# An antibody Fv against ribosomal protein bL21

The target was large ribosomal subunit protein bL21 from Atopobiaceae.

Target sequence: MYAIVSTGGKQYKVAKGDVIDVEKLDAQPGDQVSLDVLLLADGSTTTSDPEALASEKVVAKVVDQHKAPKVTVFKFHKRKRYQRTRGHRQQLTTLEIVEVPGDVEAPVSASTAE

Starting Fv, numbered sequentially along each chain: VH: QVQLVQSGAEVKKPGSSVKVSCKASGGTLRYDIVSWVRQAPGQGLEWMGWILSRFGATNYAQKFQGRVIITADESSNTAYMELNSLKSEDTAVYYCAKPLQIRVNGHIVSTPGAFDIWGQGTMVTVSS VL: DIVLTQTPLSLPVSLGDQASISCRSSQSVVESNGYTLVHWYLQKPGQSPKLLIYKTSNRLSGVPDRFSGSGSGTDFTLKISRVEAEDLGVYFCSQATEDYPATFGAGTKLELK

Structure prediction before any mutation:
Amino acid sequence: MYAIVSTGGKQYKVAKGDVIDVEKLDAQPGDQVSLDVLLLADGSTTTSDPEALASEKVVAKVVDQHKAPKVTVFKFHKRKRYQRTRGHRQQLTTLEIVEVPGDVEAPVSASTAE
Amino acid sequence: QVQLVQSGAEVKKPGSSVKVSCKASGGTLRYDIVSWVRQAPGQGLEWMGWILSRFGATNYAQKFQGRVIITADESSNTAYMELNSLKSEDTAVYYCAKPLQIRVNGHIVSTPGAFDIWGQGTMVTVSS
Amino acid sequence: DIVLTQTPLSLPVSLGDQASISCRSSQSVVESNGYTLVHWYLQKPGQSPKLLIYKTSNRLSGVPDRFSGSGSGTDFTLKISRVEAEDLGVYFCSQATEDYPATFGAGTKLELK
């Protein structure tokens, strides 16, 4: 079972337990984030209807706030035949996927499974 | 703004069970963690557990594991806390509470340990 | 479980006094990005607790600026610069790490001398 979620102008395929780096969110470790769902897939069933998904969320928790490894930006100029390196570090939020919506699910479950 | 309204006070005998309700208005509990916290007379606050309604996910304090059942009914927008095998030391006011939530770049971010909205409390008295 | 120890348990004041309440945790609650999960509540007699300060130093909307929170590591403080009558009651600190349980300090009763 997985979902496609959107944040920071990017899309991610996520399942419960996945760890992803997204564009920085103003949040701290321990906070929970509700992510909007673009698509839900449950074995053979796929749901992408925006109205069916409008009320569904993927629940993630913030694990860390950090910067990405330095990215080298190259400029190529044919006539001068040089390259230039420029450092850039994207600010990122690490999320752990806690819950992904299943199929059409009943809202009440008294589970004490440990 | 969301409000939490709890069921009325109860008087119970030792060994019985109690089920306290917590109905939300002004918003849905669907993706909210709802926690249950109790306060014995003249005492401090004690966290009992939480539920994340949409997924039926629960987490119970070790002290209450095996005696507490936290549930939710999305259609009625209501969470429930059931405490079994009641003892006199379970005499307390029982609260439901929701974490602080803020919107960040179109996402709801919540701080699960910062309880912003509380129910009015339900007094449960256990007496022989 | 993380134990939160509040001092003092009772704090007699006159209106207009400064008040300072300490909360000490048995383990560090500082997150790697500098945020913390220590929170402060006021409970008045017969009422539910009211959140005042979250994540150590952030005031909730509507909380007067005479309330301030600070701290790091294991030591956290709530200060009231000029106590008003509406500030009387019991103050609790709390924490919840991502792994729960949430725990509370025993409370500090702010009362008139």

Every structure and binding outcome here came from prediction, not measurement.

## The CDR-H2 edge

Round 1 made VH R54D/G56S. VH R54 had formed a salt bridge with target E56, while VH G56 had no steady partner. Predicted affinity declined from the starting design. Neither new residue held a contact. Placing an acid near E56 probably hurt, though the two substitutions were not separated.

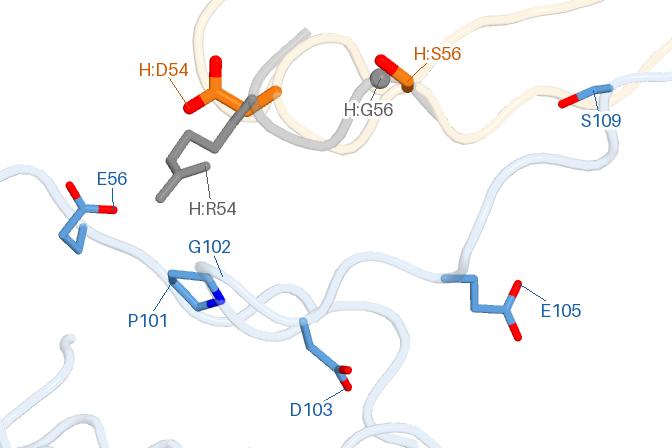
VH R54D/G56S near target E56 and G102, with old side chains gray, new ones orange and target residues blue. Each close-up shows one of several predicted models, with close polar atoms joined by dashes; some don't hold up in repeat predictions, and the text doesn't count them.

## CDR-H3 and the VH aromatics

Round 2 made VH V109S, replacing a CDR-H3 valine that rested against target D31. As I read the prediction, this was a non-event for binding. Serine only grazed the target, but new contacts from VH N105 and P112 may have compensated. Valine stayed.

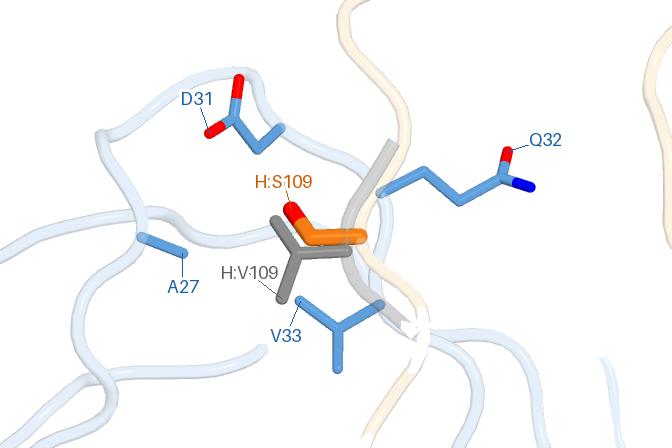
VH V109S beside target A27, D31, Q32 and V33.

Round 3 made VH Y31S/F55L. The CDR-H1 tyrosine had hydrogen-bonded to target E56 and the K57 backbone and touched V59; the CDR-H2 phenylalanine had covered target V59, E99, V100 and P101. Relative to the starting design, the modelled interaction became far weaker. No reliable binding arrangement emerged, perhaps because the smaller side chains offered too little packing surface.

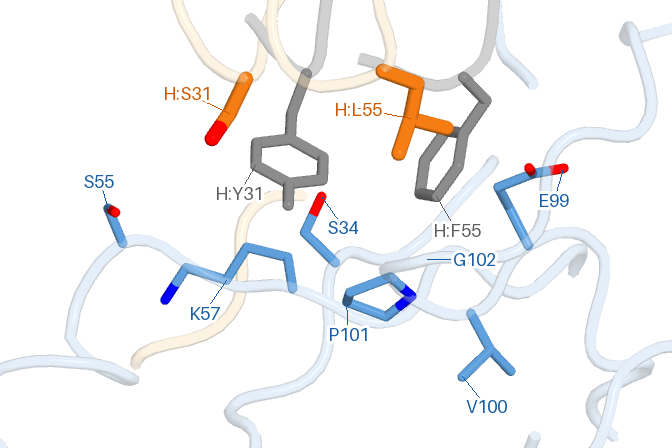
VH Y31S/F55L with target K57, E99, V100 and P101.

Round 4 made VH I108P in CDR-H3, where isoleucine shared a backbone hydrogen bond with target S34. Predicted affinity improved, making this the best design so far. Proline kept the bond and added packing against S34, while its loop neighbours gained contacts with target L25 and V33. Its ring restricts the backbone and may have favored a shape suited to the target strand.

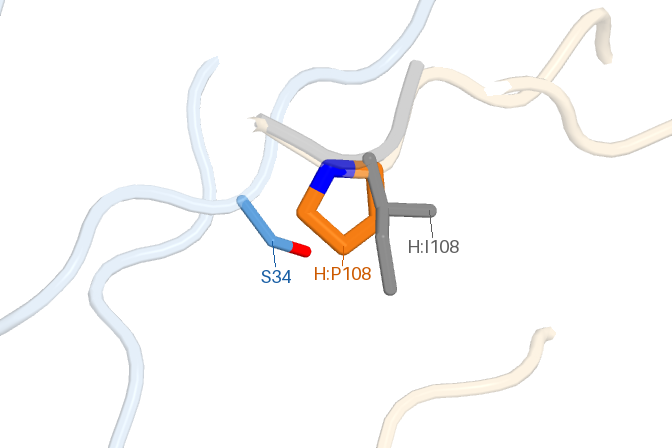
VH I108P against target S34.

Round 5 added VH F55I/V109Y to that design. The phenylalanine had covered the patch around target V59, and the valine had touched target D31 and V33. To my eye, this was a large loss for predicted binding. The Fv could not be placed with confidence, so no contacts explained which substitution mattered.

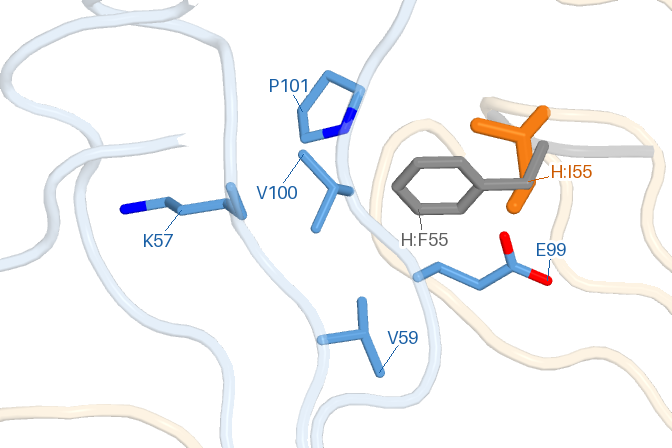
VH F55I laid onto the earlier pose, near target V59, E99 and P101.

## CDR-L2 and target D31

Round 6 made VL K55L. The lysine had lain against target Q28 and formed a salt bridge with D31. Compared with the best design so far, the computed interaction was much weaker. Leucine found no lasting contact, the Fv shifted, and other contacts disappeared in both chains. The charge pair had probably helped orient the binder.

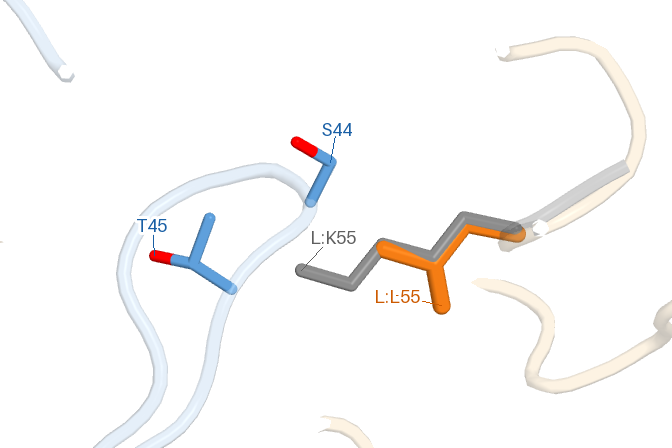
VL K55L, with the old binder laid onto the new pose and target S44 and T45 drawn.

## Around CDR-H2

Round 7 made VH F55L alone, replacing the ring that covered target V59 and E99 through P101. Predicted affinity fell sharply. Again there was no trustworthy pose. Leucine is also hydrophobic, so this patch seemed to need the ring's breadth or flatness. Losing the ring could have accounted for rounds 3 and 5, leaving the effects of their other substitutions unknown.

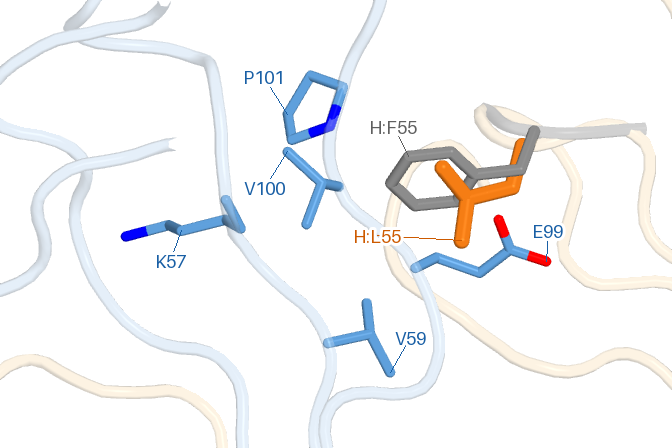
VH F55L laid onto the earlier pose, near target V59, V100 and P101.

Round 8 made VH I33Q/R54K. The CDR-H1 isoleucine had touched target Q32, and the arginine had bonded with target E56 and the G102 backbone. I saw no real change in predicted binding. Glutamine hydrogen-bonded to Q32, and lysine kept the E56 salt bridge without the G102 bond, suggesting that either positive side chain could serve. The pair was not carried forward.

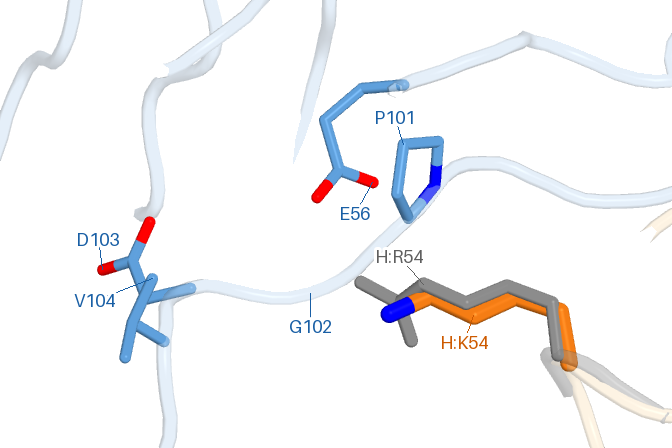
VH R54K near target E56 and G102.

Round 9 made VH A57L, where alanine had only brushed target E99. Relative to the best design so far, the modelled interaction was neither stronger nor weaker. Leucine merely skimmed target V98, suggesting a peripheral position, and alanine stayed.

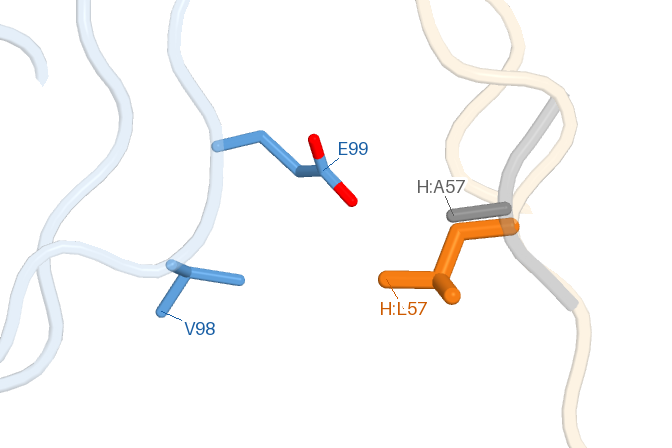
VH A57L beside target V98 and E99.

## CDR-H3 and the VL contacts

Round 10 made VH V109F, replacing the valine against target D31 and V33. Predicted affinity dropped steeply. The ring reached target L25, A27, V33 and V62, but VH I33, R54 and V104 lost contacts. Its bulk probably disturbed the surrounding fit, despite new hydrogen bonds elsewhere.

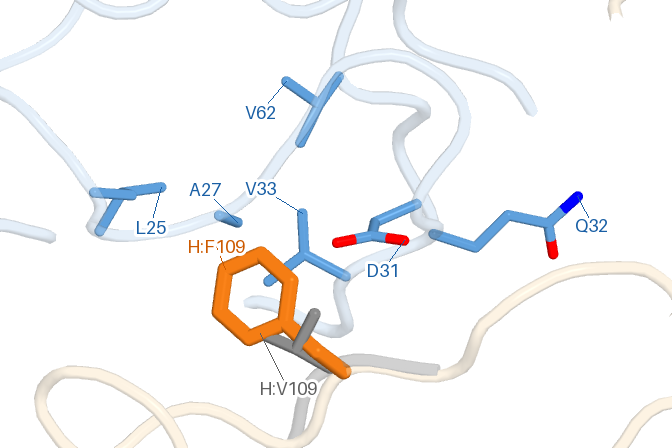
VH V109F among target L25, A27, V33 and V62.

Round 11 made VH V109R/VL E98W. The valine had sat against target D31 and V33, and the CDR-L3 glutamate against target K61. I read the result as a major loss for expected binding. No dependable pose emerged. Crowding at VH 109 would fit the earlier rounds, but the tryptophan could also have contributed.

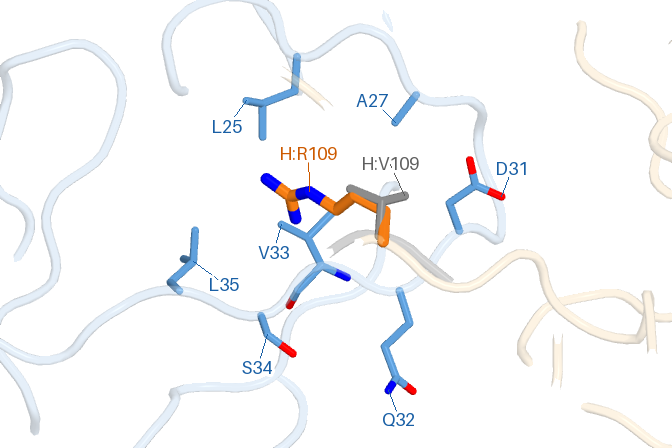
VH V109R laid onto the earlier pose, near target D31 and V33.

## The target stretch from S55 to V59

Round 12 made VH R30H/VL K55W. The CDR-H1 arginine had bonded to the target S55 backbone and paired with E56, while the lysine had engaged target Q28 and D31. Against the best design so far, the predicted interaction was far weaker. Histidine scarcely reached S55, tryptophan kept only the Q28 packing, and the pose moved. Losing both salt bridges was the likely cause.

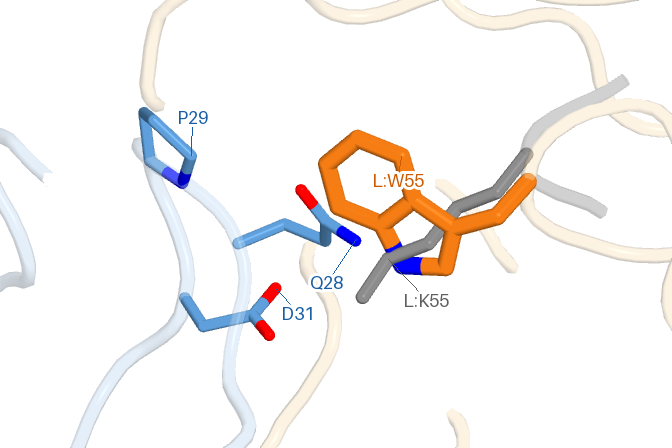
VL K55W beside target Q28, P29 and D31.

Round 13 made VH L52V, shortening a CDR-H2 side chain that leaned on target V59. Computed affinity declined. Valine made no stable contact, and VH F55 lost touch with target V100. Leucine's extra reach may have supported the packing around that ring.

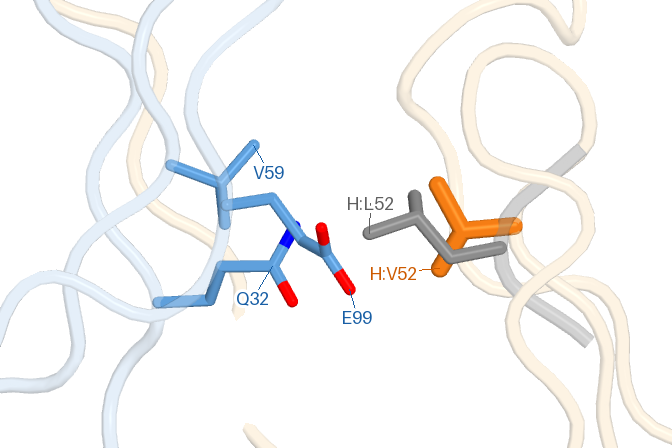
VH L52V near target Q32, V59 and E99.

Round 14 made VH R30M, replacing the arginine bonded to target S55 and E56. In my reading, this was a loss for predicted binding. Methionine rested against S55 with neither the hydrogen bond nor the salt bridge, suggesting that a long, nonpolar chain could not stand in for a charged one.

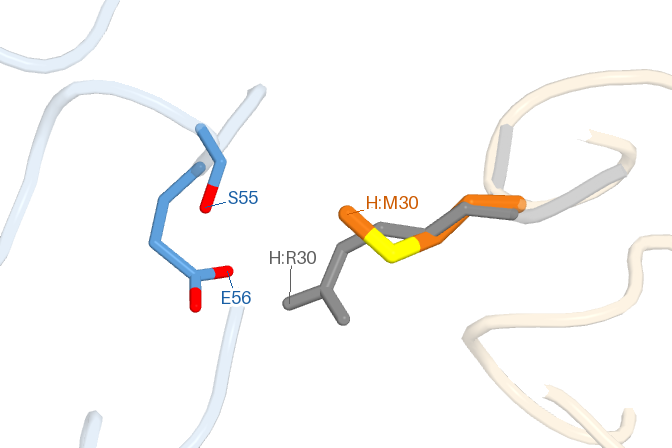
VH R30M beside target S55 and E56.

## Target Q32 and the loop around L25

Round 15 made VH I33Q/N105Q. The isoleucine had touched target Q32, and the CDR-H3 asparagine target L25. Relative to the best design so far, the modelled interaction became stronger, and both substitutions were kept. VH Q33 hydrogen-bonded to Q32, while VH Q105 retained the L25 contact and bonded to the backbones of target K24 and D26, plausibly through its extra length. Elsewhere, hydrogen bonds formed and some packing was lost, including that of VH L52. Neither substitution was tested alone, so the credit belonged to the pair.

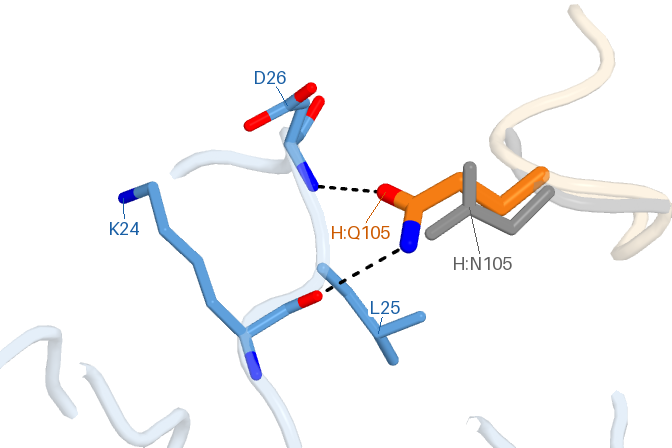
VH N105Q beside target K24, L25 and D26.

## The whole interface

The overall best design carried VH I33Q/N105Q/I108P. Its interface was confidently modelled, and its predicted binding was far better than at the start.

Final Fv: VH: QVQLVQSGAEVKKPGSSVKVSCKASGGTLRYDQVSWVRQAPGQGLEWMGWILSRFGATNYAQKFQGRVIITADESSNTAYMELNSLKSEDTAVYYCAKPLQIRVQGHPVSTPGAFDIWGQGTMVTVSS VL: DIVLTQTPLSLPVSLGDQASISCRSSQSVVESNGYTLVHWYLQKPGQSPKLLIYKTSNRLSGVPDRFSGSGSGTDFTLKISRVEAEDLGVYFCSQATEDYPATFGAGTKLELK

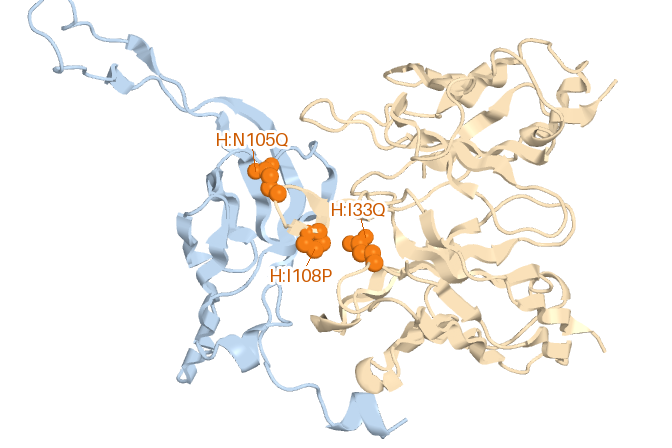
The final complex, with the target pale blue, the binder pale orange and the substituted side chains as orange spheres.

The predictions favored a CDR-H3 that paired its backbone with target Q32 and S34, with proline at VH 108 and a small residue at VH 109. They favored phenylalanine at VH 55 over target V59 and E99 through P101, with leucine nearby at VH 52. Positive side chains suited VH 30 and 54, facing target E56, and VL 55, facing target D31. Glutamines at VH 33 and 105 together added hydrogen bonds to target Q32 and the backbone around L25.

The changes to avoid, by the same predictions, were removing those positive charges, trading the VH F55 ring for an aliphatic chain, shortening VH L52, and putting a bulky residue at VH 109.